The binder covers a largely hydrophobic surface formed by the target's helices, lined with leucines, isoleucines and aromatic rings and edged with polar side chains. The target is an S100/CaBP-9k-type calcium binding subdomain-containing protein from Euteleosteomorpha, and the binder is a three-helix miniprotein of 63 residues.

Target sequence: MATKYSDLELAINSLVTEFHKAADNGPTMNTTQFQTMVSKQLPAFAKTVENEEGLGQVLQQMGVQSGQDISFENFWNLINKQAVGLFDTTHKDKSIKCNCVLQ

Starting binder: MEEENIEFIVSIMISAASEVLREFKKRGISTEDVEEAIEKDMSGENAEIAKKIIRMLLEALEQ

A model of the two together, with the target as the first chain:
Amino acid sequence: MATKYSDLELAINSLVTEFHKAADNGPTMNTTQFQTMVSKQLPAFAKTVENEEGLGQVLQQMGVQSGQDISFENFWNLINKQAVGLFDTTHKDKSIKCNCVLQ
Amino acid sequence: MEEENIEFIVSIMISAASEVLREFKKRGISTEDVEEAIEKDMSGENAEIAKKIIRMLLEALEQ
């Protein structure tokens, strides 16, 4: 149980809070709000979404339908790729990868 | 350095989730037990996100 869940929950709450802030306290972001948020807060994707072609590709990968706003689930699809990359860089080779009971 | 930067929040979130997995590995706790524990400590959207993170990390380990 423990403090570890509290740290995880706090981080999740922060992420959800940042999404809603970018959406002007709405349930979804429009494309302009998304571009603004990415440009300031997701440097890995900032260059990609600067032009219409790159933005369209990112939205498609997130599962955003043409003409639709961006839900938290769509946003999570983007974050998921970023998160796996961070995990691979810092954790993959060692303590979690061994013959693990978490199957 | 309490941040509004999503990239930094994700790094903290991944570190916290990795610690949770590491502890469960030490204790021999199954994936089902981890998800059950998350559901008891968190509610609604937070619980679903936490479970997605845990599944994501477990899948990454299988590669």
């Amino acid at each position: 149980m423990a403090t570890k869940y509290s740290d995880l929950e706090l981080a999740i709450n922060s992420l959800v809070t940042e999404f809603h802030k970018a959406a002007d306290n709405g349930p979804t972001m429009n494309t302009t709000q998304f571009q603004t948020m990415v440009s300031k807060q997701l440097p890995a994707f900032a260059k990609t979404v600067e032009n219409e072609e790159g933005l369209g590709q990112v939205l498609q990968q997130m599962g955003v339908q043409s003409g639709q706003d961006i839900s938290f689930e769509n946003f999570w699809n983007l974050i998921n790729k970023q998160a796996v990359g961070l995990f691979d860089t810092t954790h993959k080779d060692k303590s979690i990868k061994c013959n693990c009971v978490l199957q | 350095m309490e941040e509004e930067n999503i990239e930094f929040i994700v790094s903290i979130m991944i570190s916290a989730a990795s610690e949770v997995l590491r502890e469960f590995k030490k204790r021999g706790i199954s994936t089902e037990d981890v998800e059950e524990a998350i559901e008891k400590d968190m509610s609604g959207e937070n619980a679903e996100i936490a479970k997605k993170i845990i599944r994501m990390l477990l899948e990454a380990l299988e590669q």

All structures and outcomes here come from a computational model, so they are plausible predictions that no experiment has checked. Substitutions are always in the binder. Each design is built on and compared with the reference, meaning the best design so far.

## Design 1: Positions 6, 21 and 53

Q: What does p.Ile6Val/p.Leu21Glu/p.Ile53Trp do? Binder Ile6 nestles among target Leu15, Glu18, Met37, Gln41, Leu42 and Phe75. Binder Leu21 has no lasting partner, and Ile53 meets target Ile12 and Trp76.

A: Predicted binding is weaker, with no reliable placement of the binder. Valine may underfill the pocket or tryptophan may crowd its neighbours, but their effects cannot be separated.

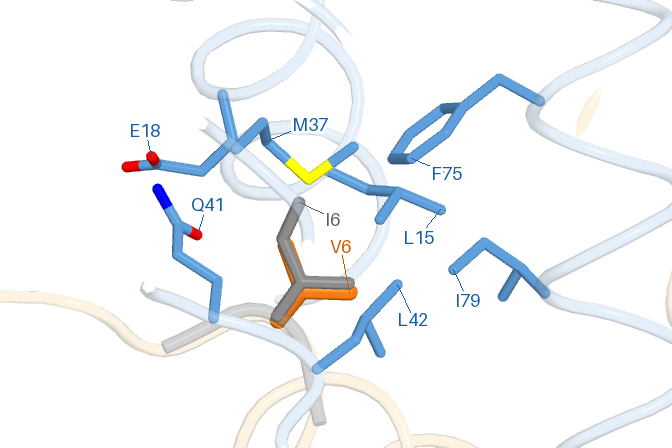
Here is p.Ile6Val near target Leu15, Met37 and Phe75, with the old side chain gray, the new one orange and target residues blue. Dashes in these pictures mark polar contacts in a single prediction; some don't hold up in repeat predictions, and the text doesn't count them.

## Design 2: Positions 22 and 45

Q: How does p.Arg22Val/p.Glu45Lys fare? Binder Arg22 grazes target His91, while binder Glu45 brushes target Val16 and Phe72.

A: Predicted binding is about the same, and the reference stays. Binder Val22 skims target Ile96 and Cys100, Lys45 leans on target Phe72, and binder Glu19 gains a salt bridge to target Lys4. These peripheral positions seem tolerant.

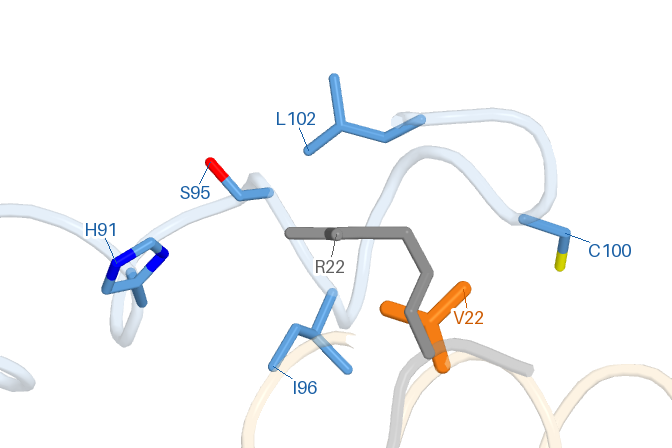
The p.Arg22Val site is shown with target His91, Ile96 and Cys100.

## Design 3: Positions 17 and 25

Q: What follows from p.Ala17Leu/p.Lys25Glu? In the binder's first helix, Ala17 rests on target Leu8 and Lys25 has no consistent contact.

A: The pair weakens predicted binding. Binder Leu17 still meets target Leu8, and Glu25 just reaches target Lys94 and Ser95. Binder Met13 and Ala60 lose target Ile12 and Phe87, respectively, so the added bulk or reversed charge may disturb the fit.

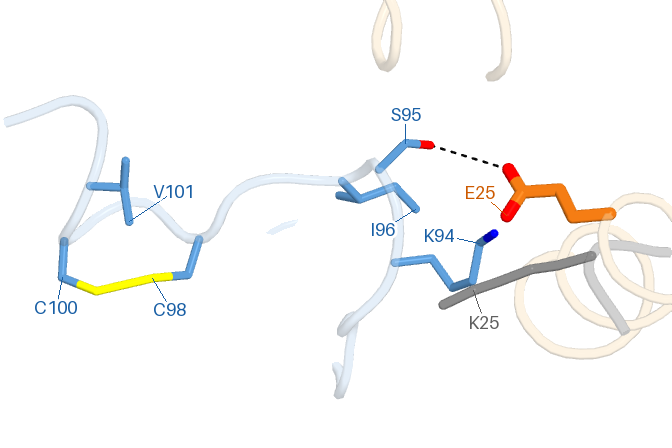
Target Lys94, Ser95 and Cys98 appear beside p.Lys25Glu.

## Design 4: Positions 11 and 53

Q: What about p.Ser11Glu/p.Ile53Leu? Binder Ser11 grazes target Leu86, and Ile53, in the third helix, contacts target Ile12 and Trp76.

A: Predicted binding is stronger, making this the reference. Binder Glu11 lies against target Leu86, while Leu53 keeps only target Trp76. Binder Ile14, Ile49 and Leu61 gain target His91, Trp76 and Lys92, respectively. The helices may settle better, through either substitution or both.

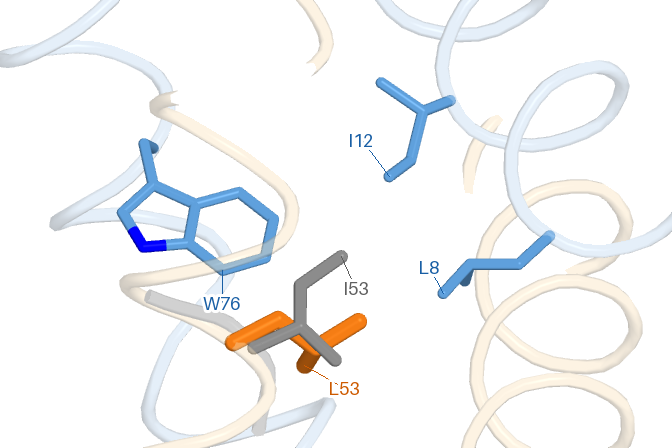
This view shows p.Ile53Leu with target Leu8, Ile12 and Trp76.

## Design 5: Positions 6, 49 and 57

Q: What happens with p.Ile6Lys/p.Ile49Ala/p.Leu57Tyr? Binder Ile6 contacts target Met37, Gln41 and Phe75; Ile49 meets target Ile12, Phe72 and Trp76; and Leu57 rests on target Phe87.

A: Predicted binding is much weaker, and the model finds no convincing complex. Burying a charge, shrinking a hydrophobic side chain and inserting a bulky ring could each contribute.

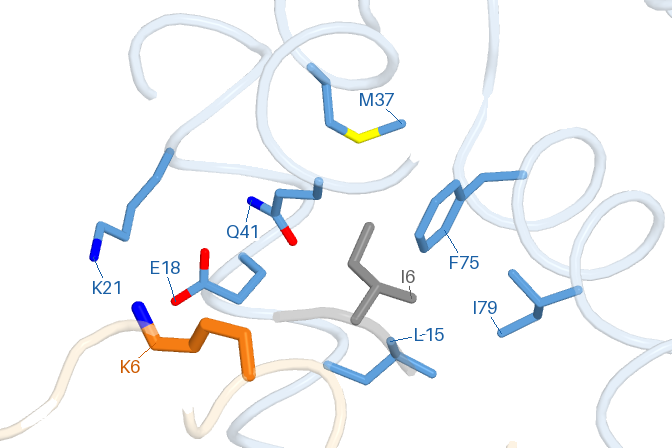
Laid onto the earlier pose, p.Ile6Lys appears among target Met37, Gln41 and Phe75.

## Design 6: Position 43

Q: Does p.Ser43Gln matter? Ser43, in a binder loop, lightly touches target Glu9.

A: Predicted binding is essentially unchanged, so serine stays. Glutamine makes the same glancing contact, suggesting that extra length offers little here. Binder Ile6 loses its backbone hydrogen bond to target Gln41, and binder Leu61 leaves target Lys92.

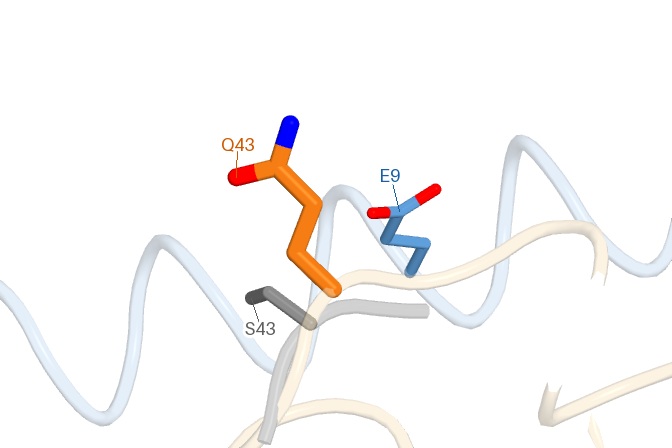
Target Glu9 is drawn beside p.Ser43Gln.

## Design 7: Positions 11, 20 and 57

Q: How does p.Glu11Gly/p.Val20Asp/p.Leu57Ile compare? Binder Glu11 contacts target Leu86, Val20 sits against target Lys4 and Tyr5, and Leu57 meets target Phe87.

A: Far weaker binding is predicted, with no dependable pose. Glycine may destabilize the helix, aspartate may sit poorly against the tyrosine ring, and isoleucine's branching may alter the fit.

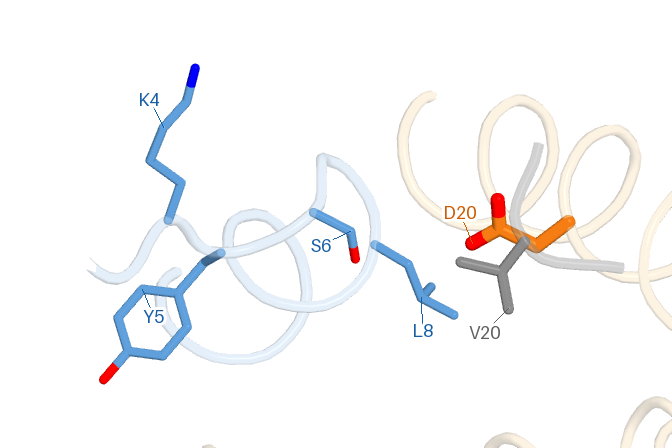
The p.Val20Asp site appears with target Lys4, Tyr5 and Leu8.

## Design 8: Positions 6, 18 and 43

Q: What comes of p.Ile6Tyr/p.Ser18Asn/p.Ser43Asp? Binder Ile6 sits among target Met37, Gln41 and Phe75, Ser18 contacts target His91, and Ser43 brushes target Glu9.

A: Predicted binding becomes much weaker, and the binder's position is uncertain. Tyrosine may be too large for the pocket, and aspartate may repel target Glu9.

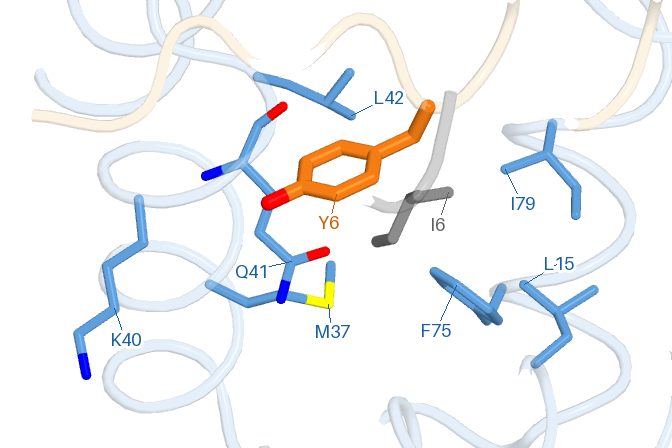
Overlaid on the earlier pose, p.Ile6Tyr is shown with target Met37, Gln41 and Phe75.

## Design 9: Positions 41, 46 and 60

Q: What is the effect of p.Asp41Tyr/p.Asn46Asp/p.Ala60Leu? Binder Asp41 skims target Tyr5 and Glu9, Asn46 meets target Ile12, and Ala60 lies against target Phe87.

A: The model predicts far weaker binding and gives no trustworthy contacts. Leucine may not fit where alanine does, or the new aspartate may be unwelcome near target Ile12.

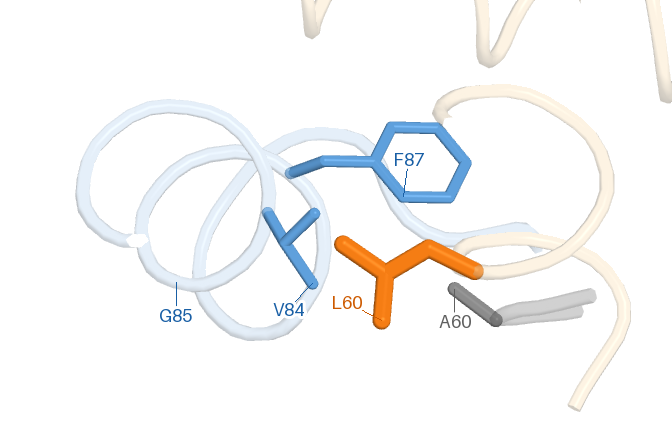
Placed on the earlier pose, p.Ala60Leu appears beside target Val84, Gly85 and Phe87.

## Design 10: Positions 57 and 63

Q: Where does p.Leu57Pro/p.Gln63Met lead? Binder Leu57 contacts target Phe87, and the terminal Gln63 grazes target Lys92.

A: Predicted binding is much weaker, without a settled pose. Proline is the likelier culprit because it interrupts a helix's backbone hydrogen bonds, though it is not tested alone.

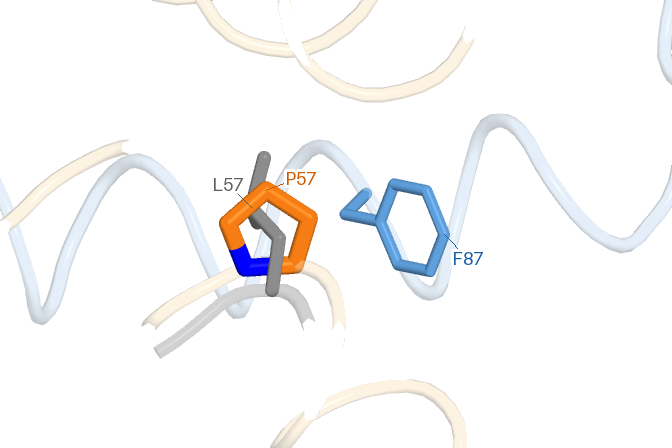
Target Phe87 is shown next to p.Leu57Pro.

## Design 11: Positions 9 and 42

Q: What does p.Ile9Met/p.Met42Ser change? Binder Ile9 touches target Ser14 and Leu15, while the binder's loop residue Met42 covers target Tyr5, Leu8 and Glu9.

A: Predicted binding is weaker, and the pose shifts. Binder Met9 adds target Glu18, but Ser42 keeps only a faint contact with target Glu9. Elsewhere, binder Glu7 gains target Gln41 and Pro43, while binder Ala37 loses target Tyr5. Losing the loop's hydrophobic cover may outweigh the gains.

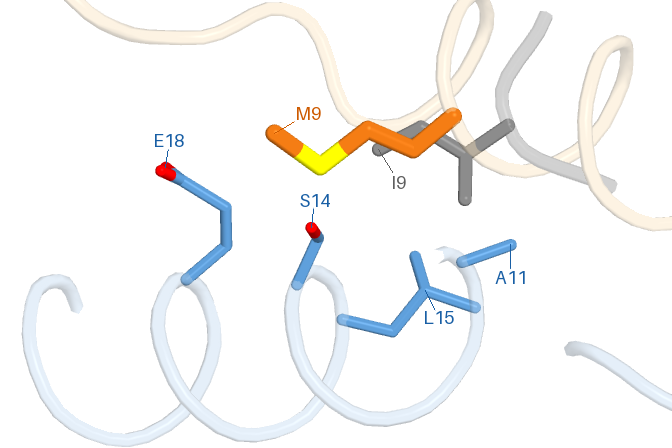
This close-up shows p.Ile9Met with target Ser14, Leu15 and Glu18.

## Design 12: Positions 57 and 61

Q: How does p.Leu57Ala/p.Leu61Arg turn out? Both binder leucines rest on target Phe87, and Leu61 also meets target Lys92.

A: Much weaker binding is predicted, and no clear arrangement emerges. Replacing both leucines probably strips the phenylalanine ring of hydrophobic cover.

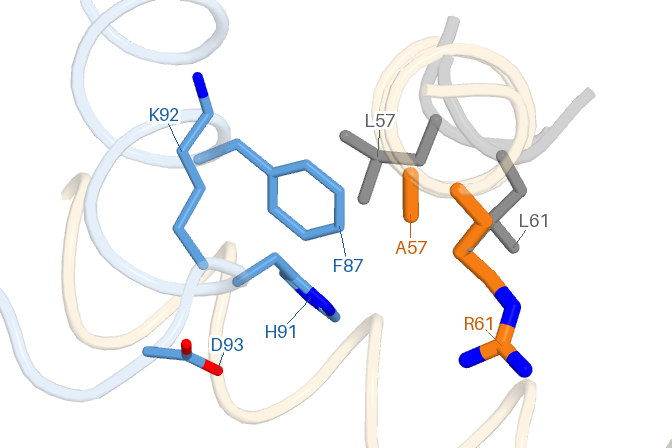
Both sites of p.Leu57Ala/p.Leu61Arg appear with target Phe87, His91 and Lys92.

## Design 13: Position 49

Q: What does p.Ile49Leu do alone? Binder Ile49 contacts target Ile12, Phe72 and Trp76.

A: Predicted binding is stronger, and the substitution joins the reference. Leucine keeps those partners and adds a backbone hydrogen bond to target Trp76. Binder Glu7 gains target Gln41 and Pro43, although binder Met13 and Asn46 lose target Ile12. Moving the side chain's branch outward probably lets the helix sit more comfortably against the tryptophan.

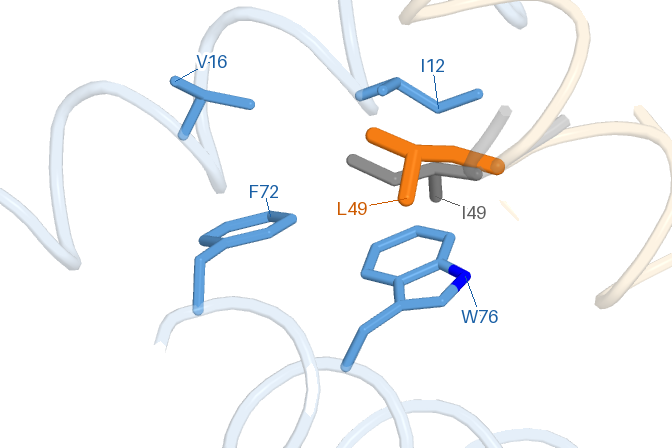
Target Ile12, Phe72 and Trp76 are drawn around p.Ile49Leu.

## Design 14: Positions 10, 18 and 23

Q: And p.Val10Ile/p.Ser18Val/p.Glu23Asp? Binder Val10 meets target Leu15, Ile79 and Ala83; Ser18 brushes target Phe87, His91 and Ile96; and Glu23 forms a salt bridge with target Lys4.

A: Together they strengthen predicted binding and are carried forward. Binder Ile10 contacts target Ile79, Gln82 and Ala83, Val18 settles on target Phe87, and Asp23 preserves the salt bridge. Binder Arg27 and Asp41 gain hydrogen bonds to target Tyr5. Added hydrophobic surface may explain the gain, though no substitution can be singled out.

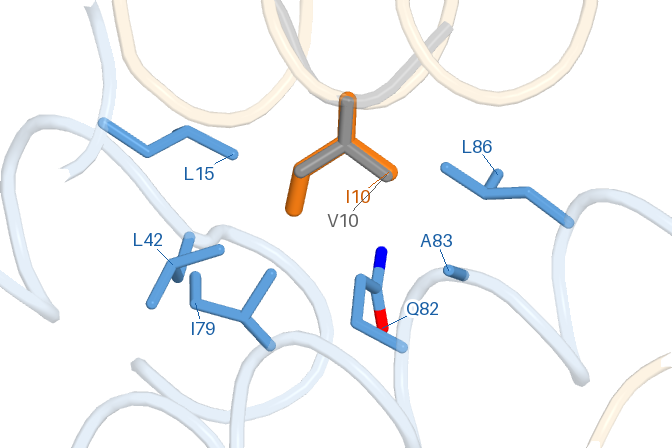
The p.Val10Ile site is shown with target Ile79, Gln82 and Ala83.

## Design 15: Position 1

Q: What results from p.Met1Asn? Binder Met1 has no persistent contact with the target.

A: Stronger binding is predicted, so this becomes the reference. Asparagine has no regular partner either. Far away, binder Arg22, Lys25 and Met42 gain target Asn99, Cys98 and Leu8, respectively, but the contacts do not explain how the substitution helps.

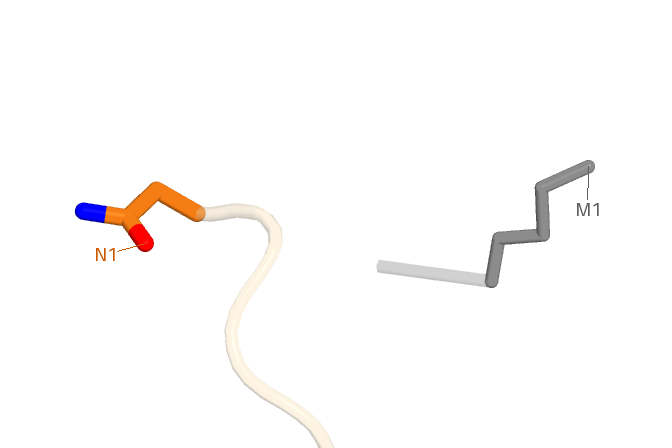
The old binder is laid onto the new pose at p.Met1Asn, with no target residue close enough to draw.

## Design 16: Positions 3 and 41

Q: How does p.Glu3Tyr/p.Asp41Glu fare? Binder Glu3 grazes target Lys40, and binder Asp41 now has no stable contact.

A: Predicted binding is stronger, and both are kept. Binder Tyr3 lies against target Lys40, and Glu41 reaches target Tyr5. Binder Arg22 replaces binder Lys25 in hydrogen bonding to the backbone of target Cys98. The larger side chains plausibly extend the interface's edges.

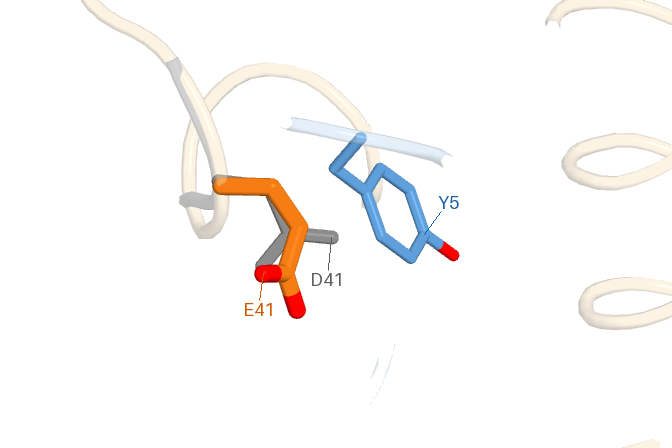
Target Tyr5 appears beside p.Asp41Glu.

## What the target wants

Design 16 is the best overall, with a confidently modelled interface and far stronger predicted binding than the start. It carries p.Met1Asn/p.Glu3Tyr/p.Val10Ile/p.Ser11Glu/p.Ser18Val/p.Glu23Asp/p.Asp41Glu/p.Ile49Leu/p.Ile53Leu.

Final binder: NEYENIEFIIEIMISAAVEVLRDFKKRGISTEDVEEAIEKEMSGENAELAKKLIRMLLEALEQ

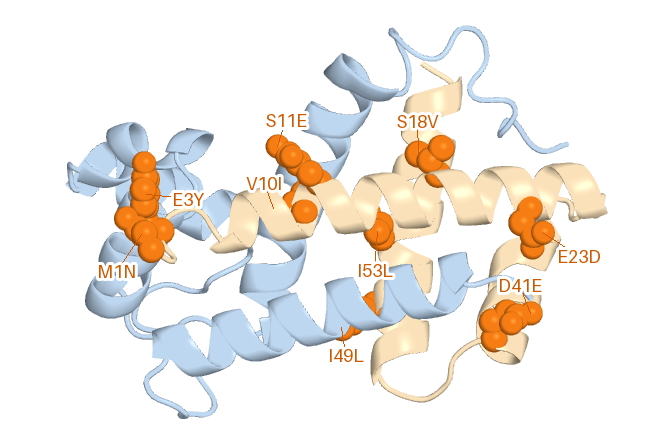
The whole final complex shows the target in pale blue and the binder in pale orange, with side chains that differ from the start as orange spheres.

The predictions favor medium-sized hydrophobic side chains at the centre. On the binder's first helix, Ile6 fills the pocket around target Met37 and Phe75, Ile10 covers target Ile79 and Ala83, and Met13 meets target Leu15 and Trp76. On the third helix, leucine is preferred to isoleucine at position 49, against target Ile12, Phe72 and Trp76. Binder Ile14, Val18, Leu57, Ala60 and Leu61 surround target Phe87.

Around target Lys4 and Tyr5, the favored arrangement combines hydrophobic binder Val20 and Met42 with acidic Asp23 and Glu41. The final model also draws the target's tail, Cys98 to Gln103, against the binder, though no design isolates its value.

The warnings come from combined substitutions, so individual blame is uncertain. The predictions disfavor designs that shrink, enlarge or charge binder Ile6, put polar residues at positions 20 or 42, add bulk at 17 or 60, or place proline or glycine in an interface helix. Every design that replaces binder Leu57 has much weaker predicted binding, which favors keeping leucine against target Phe87.